# Side-chain substitutions in a minibinder for an HNH nuclease domain protein

The target is an HNH nuclease domain-containing protein. The site considered here spans helices, loops and short strands, with a mixture of charged, polar and hydrophobic side chains.

Target sequence: MKPKKLNTTLLWKQFEDFLYPQLGFSITDRAVYHHLIRHSRLDGKLELHFSIPWLARGIGISTGPVRESVRRLIAIGVLRLIHRSKSGHIVEVRLPDEIRAARPGALSPPASRSANPPVNLEELDFLKTRALRQSIHLRERGHCFYCLRRTDARIQVLDHVEPRAKGGGNSYRNLVSSCLECNSLKGERSAPDFLRWLFRDRRLTASEMHAGLRALEALAAGKLPPPVQHPDTPLGAPNSKTVPHAPAKPPLPLVTRHYSLNPLPHRGRPRGSRSGR

The binder is a helical minibinder of 94 residues, which starts as: MTKKEIYQEYYNMVLDFIYEVEGDNLEELDDLEKRYRQILRAERFVKRLIKEAKAEKDKNLEDVIDKLENLMFAIEDFVEEYEDKIREAKYRQQ

Predicted starting complex, target first:
């Protein structure tokens, strides 16, 4: 693609008036996008090779939020991942017009939005790409669906509500974001039985257990779509209320021992400490 | 041991490694590079396990395959994290 001659005044207006509101950019997303534009499109390059630490230093934000923002921007089609390697990411950095053109049924300016059918969410395999997997984690807002602990500083996994051995699929109606501990503890139990077990084991309050049961019903009914920028999906849908089961209070601590019998400490313990206790 | 039980044992071995990595607070370049090589070995191992388990076309393996894929996603996140930490550590030494 031949580099465009940029009208920076028009471009800035497009960012503020169209791109950011329609795609729901956070403050971090805007900072990340501006920096990537500065070092790609404003230099006449369509692509940029970068690392997360370089980007984080450039915008003055820690690496965690920046990594999450890059994942979101790829998921919603603002960046196109060309290659990921040990040396970082190579992405195509798209301008507002290019984002519209790359999406089937390209969205009009905000005043002329048309209704797009949501049928493509129902057909998506949410394990297929990192962007789709990340959309489920964003729906749960960085919390484990089951124990309600924050997972954004911890390992996040996806759990099948109905196990695949019992015919469960990879639709957003059957996937939740979970911590690794809950994913292992649940095993082949049903999700409702696992929530009840967490309550009996004093890891959930009764209110939290009942909220989880209601969330499973809403999920199965298709009432909890993840924030995915499908070409035919209205931009507002990905930013609708996404996590009905986010905690209002700090969740109860998990027991330090798992049924796997090998929990690790978090205090910088030296490598090689392996206990089978 | 059944085939399912064998894959479950491999899952438990990788799970133990992942908890060890999660618990680390490594800062020195040599330590980061050593752990990074271990993470890459775990990545190759789990990719092979998933490929082999899927090739069995055995419905009884579907649950353990899902669990292994979850570990693979966690490993991918560690690979990216350590690549970033190593680049940062090399930058500080220059």
């Amino acid at each position: 693609m031949k580099p465009k001659k940029l009208n920076t005044t028009l471009l800035w207006k497009q960012f503020e008036d169209f791109l950011y509101p329609q795609l729901g950019f956070s403050i971090t997303d805007r900072a990340v996008y501006h920096h990537l534009i500065r070092h790609s499109r404003l230099d006449g390059k369509l692509e940029l090779h970068f690392s997360i630490p370089w980007l984080a230093r450039g915008i003055g934000i820690s690496t965690g939020p920046v990594r999450e923002s890059v994942r979101r921007l790829i998921a919603i089609g603002v960046l196109r991942l060309i290659h990921r390697s040990k040396s970082g990411h190579i992405v195509e950095v798209r301008l507002p017009d290019e984002i519209r053109a790359a999406r089937p049924g390209a969205l009009s300016p905000p005043a002329s939005r048309s209704a797009n059918p949501p049928v493509n969410l129902e057909e998506l395999d949410f394990l297929k790409t990192r962007a789709l997997r990340q959309s489920i984690h964003l729906r749960e807002r960085g919390h484990c669906f089951y124990c309600l602990r924050r997972t954004d500083a911890r390992i996040q996994v996806l759990d099948h509500v109905e196990p695949r051995a019992k015919g469960g699929g990879n639709s957003y109606r059957n996937l939740v974001s979970s911590c690794l501990e809950c994913n292992s503890l649940k095993g082949e139990r049903s999700a409702p039985d696992f929530l009840r077990w967490l309550f009996r084991d004093r890891r959930l309050t009764a209110s939290e257990m009942h909220a989880g049961l209601r969330a499973l019903e809403a999920l199965a009914a298709g009432k909890l779509p993840p924030p995915v920028q499908h070409p035919d999906t209205p931009l507002g849908a990905p930013n609708s209320k996404t996590v009905p089961h986010a905690p209002a209070k700090p969740p109860l601590p998990l027991v330090t021992r798992h049924y796997s019998l090998n929990p690790l400490p978090h205090r910088g313990r030296p490598r090689g400490s392996r206990s089978g206790r | 041991m059944t085939k399912k039980e064998i894959y479950q044992e491999y899952y438990n071995m990788v799970l133990d490694f992942i908890y060890e990595v999660e618990g680390d607070n490594l800062e020195e370049l040599d330590d980061l590079e050593k752990r990074y090589r271990q993470i890459l070995r775990a990545e190759r191992f789990v990719k092979r396990l998933i490929k082999e388990a899927k090739a069995e076309k055995d419905k009884n393996l579907e649950d353990v395959i899902d669990k292994l894929e979850n570990l693979m996603f966690a490993i991918e996140d560690f690979v990216e994290e350590y690549e970033d930490k190593i680049r940062e550590a090399k930058y500080r030494q220059q």

All structures and binding effects below come from building and scoring computer models of the interface, and none is measured. Each variant is made from, and compared with, the best design so far, called the template. Substitutions are always in the binder.

1. With Ala74Ile, predicted affinity rises sharply. The starting design has no reliable placement on the target, whereas this variant docks with Ile74, on helix 3, against target Ile155, Val157 and Leu180. Isoleucine probably fills a space on this hydrophobic patch that alanine's methyl group leaves open. The variant becomes the template.

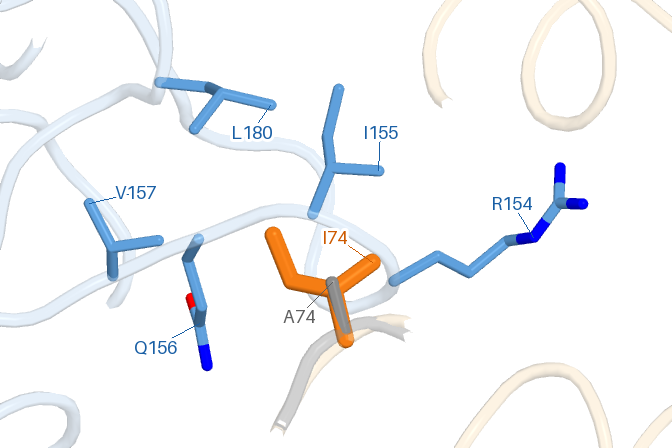
Ala74Ile, with the old side chain in gray, the new one in orange, and target Arg154, Ile155, Gln156, Val157 and Leu180 in blue. Dashes in these pictures mark polar contacts in a single prediction; a bond that most other predictions lack is treated as absent in the text.

2. Lys4Tyr + Leu15Asp + Lys67Asn + Phe78Arg is far inferior by the score and is dropped. In the template, Lys4 forms a salt bridge with target Glu188, Leu15 rests on target Leu180, Lys67 grazes target Asn183 and Ser184, and Phe78 lies against target Arg154. The variant has no dependable binding position. Losing the salt bridge, putting a carboxylate against leucine or pairing two arginines could each contribute.

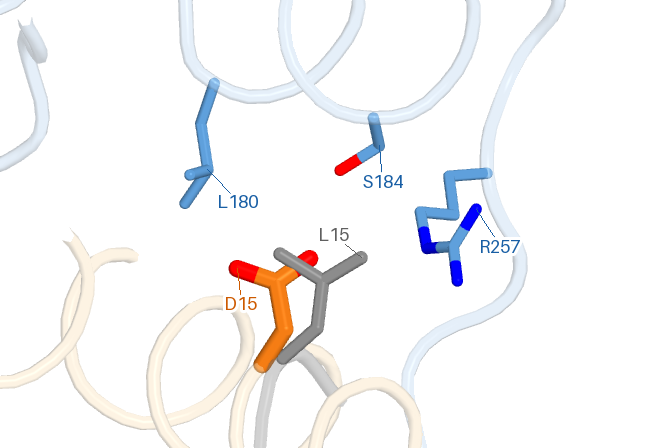
Leu15Asp beside target Leu180, Ser184 and Arg257.

3. Asp63Asn leaves computed binding about the same, so the template stays. Asp63, on helix 3, sits close to the like charge of target Glu188. Neutral asparagine keeps that contact and hydrogen-bonds to the backbone of target Gly187 as the binder shifts. The chemistry looks favorable, yet brings no clear gain.

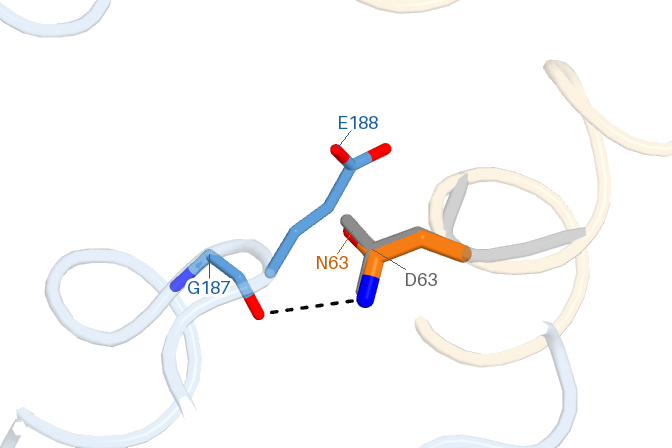
Asp63Asn with target Gly187 and Glu188.

4. Glu9Ser + Phe45Thr + Lys67Asn + Phe73Trp is predicted to be harmless, but no better, and is not kept. Positions 9 and 45 lose their contacts with target Ser273 and Leu264, while Asn67 still brushes target Asn183. The larger Trp73 reaches target Leu127 as well as Arg133, but the binder moves and Ile74 loses target Val157. Gains and losses may cancel.

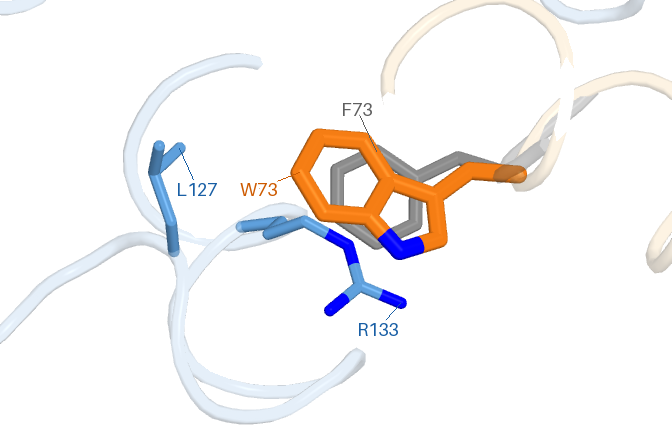
Phe73Trp next to target Leu127 and Arg133.

5. Predicted affinity holds steady with Lys85Gln, and the template is unchanged. Lys85, on helix 3, lies near the positive charge of target Arg154, while glutamine makes no lasting contact in the shifted complex. Any repulsion it relieves is probably minor.

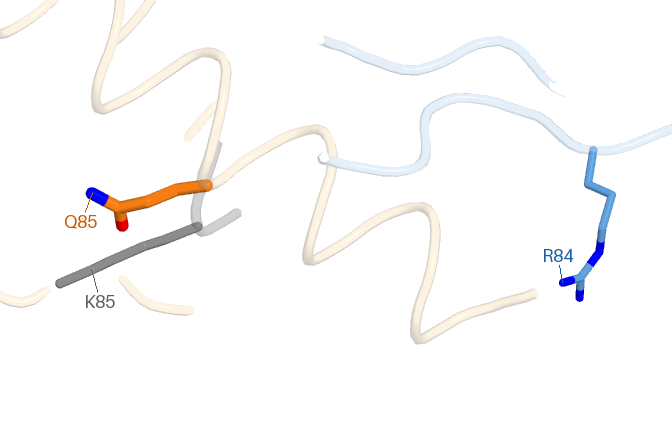
Lys85Gln shown with target Arg84.

6. Phe45His makes no real difference to computed binding and is set aside. The binder shifts, and the more polar ring gives up phenylalanine's contact with target Leu264. As in variant 4, this helix 2 contact appears dispensable.

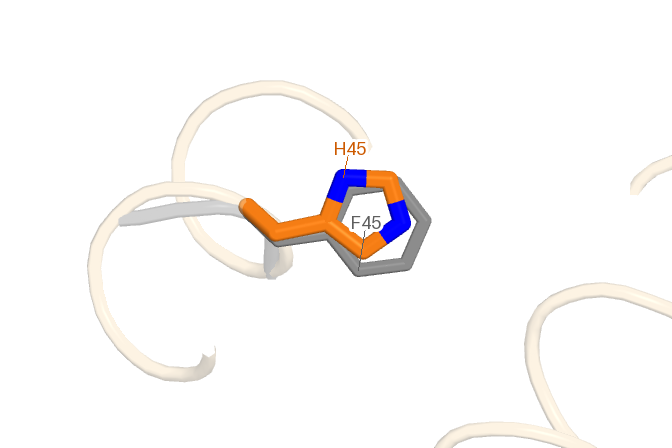
Phe45His, with no target residue near enough to be drawn.

7. Predicted affinity falls steeply with Asn70Val, so the template keeps its asparagine. Asn70, on helix 3, lies against target Val157 and hydrogen-bonds to the backbone of target Leu158. With valine, the binder no longer docks convincingly. Valine's side chain cannot make that bond, and its branching close to the backbone may fit poorly against the target strand or within the helix.

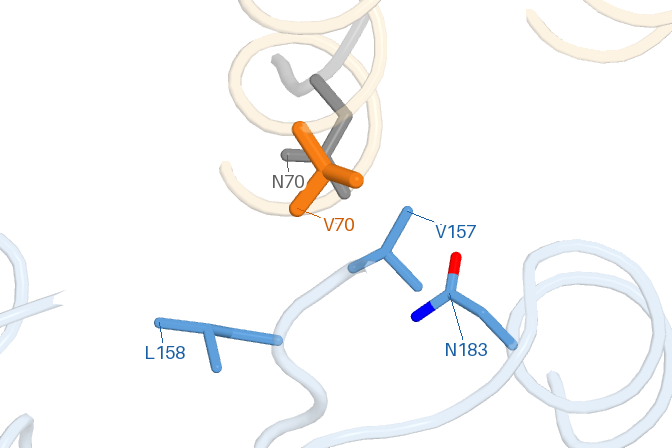
Asn70Val beside target Val157, Leu158 and Asn183.

8. Tyr10Asp + Glu22Phe + Glu62Leu + Ile74Val is level with the template by the score and is not adopted. Position 10 loses a glancing contact with target Gly268. Phe22 lies against target Asp152, Arg154 and Ile155, removing a like-charge pairing with the aspartate but losing hydrogen bonds to target Arg154 and Tyr259. Leu62 makes fuller contact with target Arg164 and Ala165, and in the shifted complex binder Asp66 hydrogen-bonds to target His160. The shorter Val74 retains only target Ile155, a loss the other changes may offset.

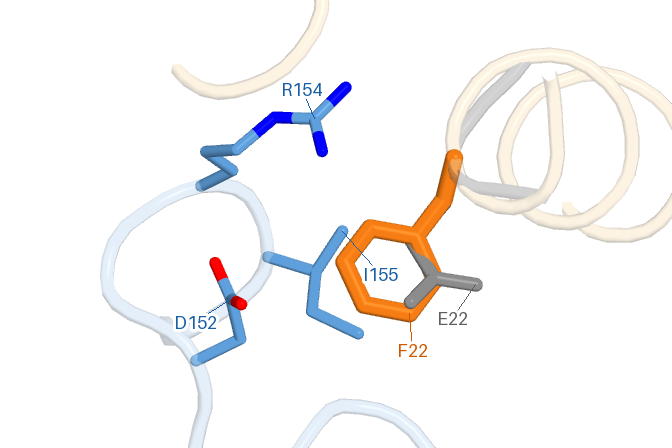
Glu22Phe with target Asp152, Arg154 and Ile155.

9. Computed binding goes down with Glu9Asp + Asn12Met + Tyr19Phe + Phe45Tyr, which is discarded. Positions 9, 19 and 45 lose target Ser273, Arg257 and Leu264, respectively, and Met12 only skims target Tyr259. The binder moves, bringing Phe73 to target Leu127 and Glu76 into a salt bridge with target Arg133, but separating Ile74 from target Ile155. The losses seem to outweigh the gains, though no single substitution can be blamed.

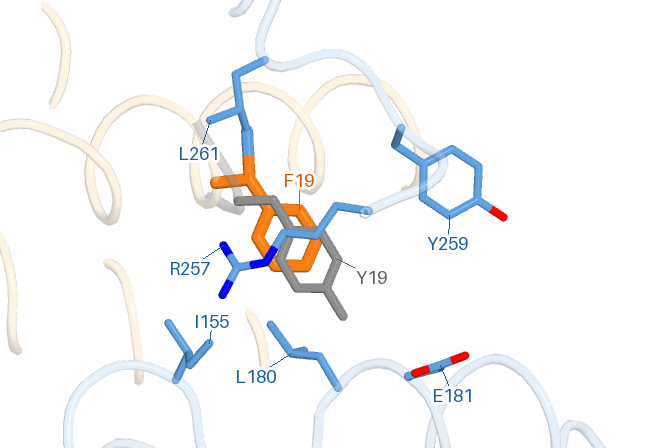
Tyr19Phe among target Ile155, Leu180, Glu181, Arg257, Tyr259 and Leu261.

10. Ile74Phe is predicted to be very harmful, and isoleucine stays. Where Ile74 fits against target Ile155, Val157 and Leu180, phenylalanine leaves the binder without a credible placement. Alanine seems too small here, valine passable alongside other changes, and a rigid ring too bulky, so shape probably matters as much as hydrophobicity.

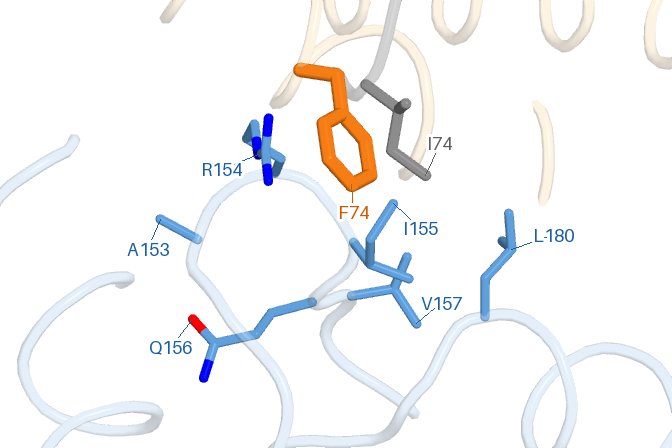
Ile74Phe with nearby target residues, including Ile155, Val157 and Leu180.

11. Predicted affinity is much lower for Leu15Phe + Glu20Gln + Arg41Lys + Asn70Asp, and none of these is kept. In the template, Leu15 meets target Leu180, Glu20 meets target Ser260, and Arg41 has no regular partner. The variant cannot be placed reliably. Phe15 may crowd the patch, and a charged Asp70 side chain cannot donate a hydrogen bond to the backbone of target Leu158, but the effects cannot be separated.

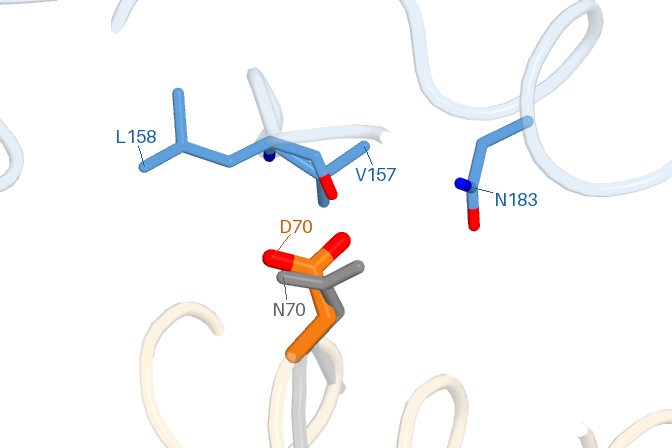
Asn70Asp near target Val157, Leu158 and Asn183.

12. Glu62Asp is predicted to be neutral, leaving the template as it is. Glu62, on helix 3, lightly contacts target Arg164 and Ala165. After a shift, the shorter aspartate rests on that alanine alone. Trimming a loosely engaged side chain while keeping its charge seems to matter little.

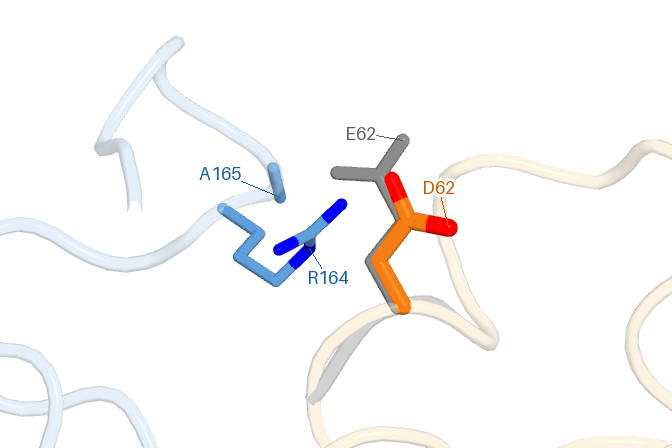
Glu62Asp beside target Arg164 and Ala165.

13. With Ile18Val + Glu22Lys + Phe73Asp + Asp77Glu, computed binding goes down sharply, and the variant is rejected. No well-defined complex remains. In the template, Ile18 grazes target Ile155 and Leu180, Glu22 hydrogen-bonds to target Arg154 and Tyr259, Phe73 leans on target Arg133, and Asp77 forms a salt bridge with target Arg130. Removing the ring, placing lysine near arginine or altering the reach of the other two side chains could all play a part.

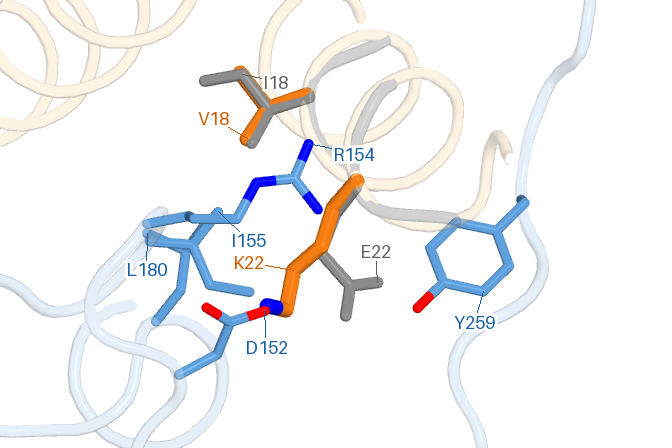
Glu22Lys + Ile18Val with target Asp152, Arg154, Ile155, Leu180 and Tyr259.

14. Arg87Glu is far superior by the score and joins Ile74 in the template. Arg87, late in helix 3, has no stable partner, whereas glutamate hydrogen-bonds to target Ser51 and lies against target Pro53. The binder repositions, so that Asp77 and Glu80 gain salt bridges to target Arg71 and Glu83 gains one to target Arg84, although Tyr19 loses target Ile155. Reversing the charge probably lets this acidic stretch of helix settle against an arginine-rich surface.

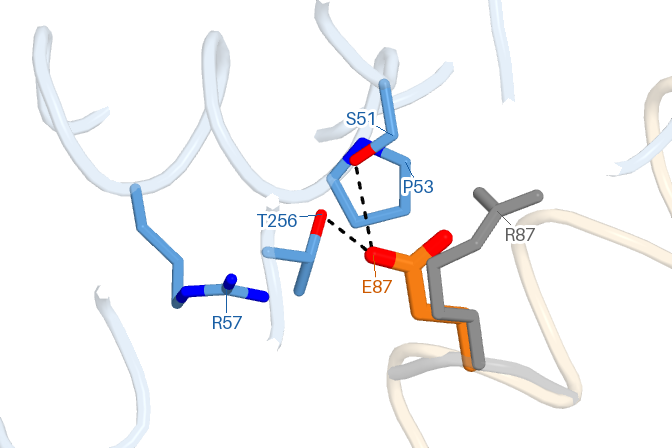
Arg87Glu with target Ser51, Pro53, Arg57 and Thr256.

15. Glu22Tyr + Glu62Tyr + Asp63Asn + Glu69Ile is predicted to be helpful, and all four enter the template. Tyr22, on helix 1, replaces a like-charge pairing with a hydrogen bond to target Asp152, keeps the backbone hydrogen bond to target Arg154, and lies against both, plus target Ile155 and Leu261. Tyr62 covers target Arg164 as well as Ala165, Asn63 again bonds to the backbone of target Gly187, and position 69 loses a faint contact with target Arg164. A shift also brings binder Asp66 against target His160. Asp63Asn alone is neutral in variant 3, which makes the tyrosines plausible contributors, but neither is tested in isolation.

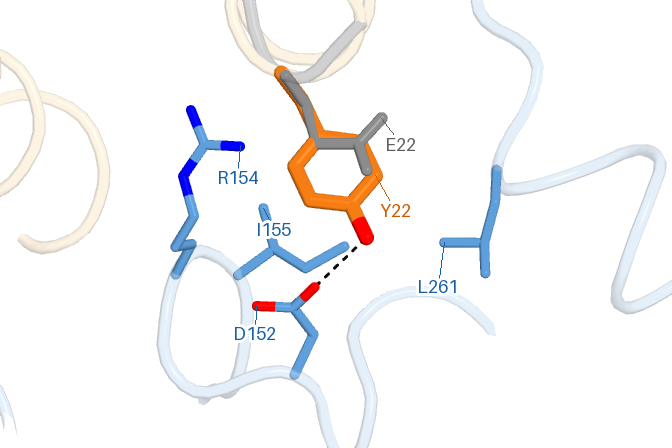
Glu22Tyr among target Asp152, Arg154, Ile155 and Leu261.

16. Predicted affinity is essentially unchanged by Asn70Met, which is not carried forward. Methionine gives up the hydrogen bond to the target backbone but contacts target Leu127, Val157 and Leu158. Meanwhile, binder Lys67 bonds to the backbone of target Asn183 and meets target Gly187. The asparagine's bond therefore looks replaceable. A flexible, unbranched chain may fit where valine does not, or this later template may simply be more forgiving.

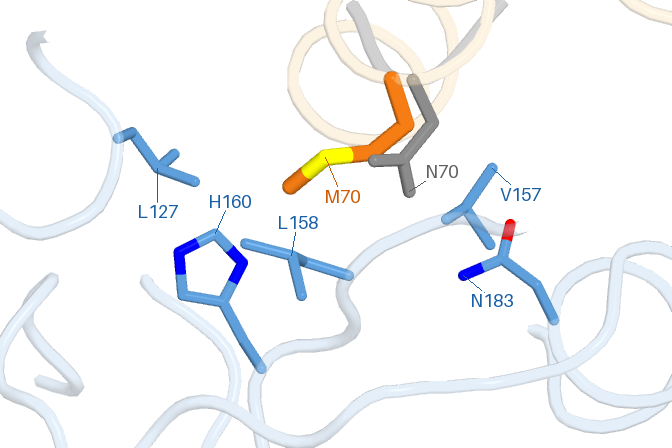
Asn70Met with target Leu127, Val157, Leu158, His160 and Asn183.

17. Ala42Leu is predicted to be harmless, with no gain to justify keeping it. Neither side chain at this helix 2 position makes lasting contact with the target, which probably explains why the extra bulk has little effect.

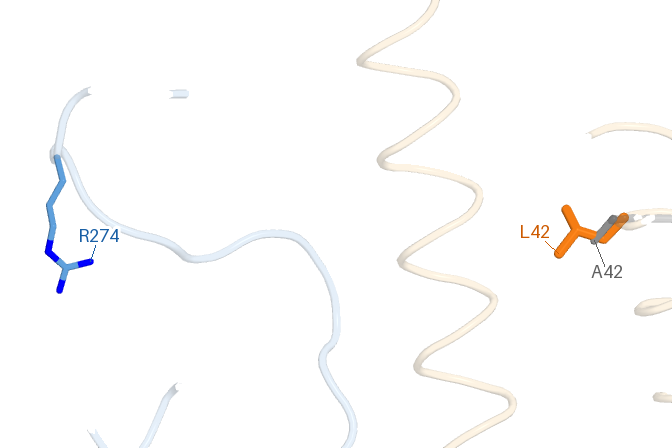
Ala42Leu shown with target Arg274.

The best design overall is variant 15, with far higher predicted affinity than the start and a confidently modelled interface. Its sequence is: MTKKEIYQEYYNMVLDFIYEVYGDNLEELDDLEKRYRQILRAERFVKRLIKEAKAEKDKNLYNVIDKLINLMFIIEDFVEEYEDKIEEAKYRQQ

Relative to the start, it carries Glu22Tyr + Glu62Tyr + Asp63Asn + Glu69Ile + Ala74Ile + Arg87Glu.

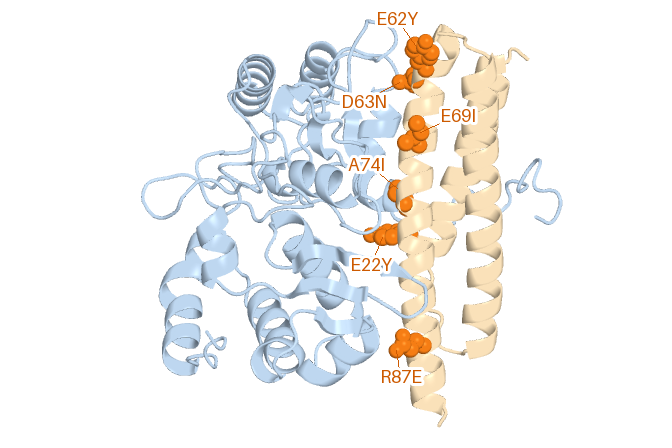
The final complex, with the target in pale blue, the binder in pale orange, and side chains that differ from the start as orange spheres.

Against this target, the predictions favor a closely fitted hydrophobic center. Binder position 74 does best with isoleucine on target Ile155, Val157 and Leu180, while Leu15 and Tyr19 meet that same leucine from helix 1. Position 70 suits asparagine bonded to the target strand, and accepts methionine in the final template.

Further along helix 3, the predictions favor acidic side chains. Asp77, Glu80, Glu81, Glu83 and Asp84 form salt bridges across target Arg67, Arg71, Arg84, Arg130 and Arg154, and glutamate is strongly preferred to arginine at 87. Tyrosines at 22 and 62, asparagine at 63 and isoleucine at 69 are favored as a group, while 42, 45 and 85 appear tolerant.

The predictions argue against alanine or phenylalanine at 74 and valine at 70. Replacing Leu15 with aspartate or phenylalanine, Glu22 with lysine, or Phe73 with aspartate also looks risky, though that evidence comes only from combined substitutions.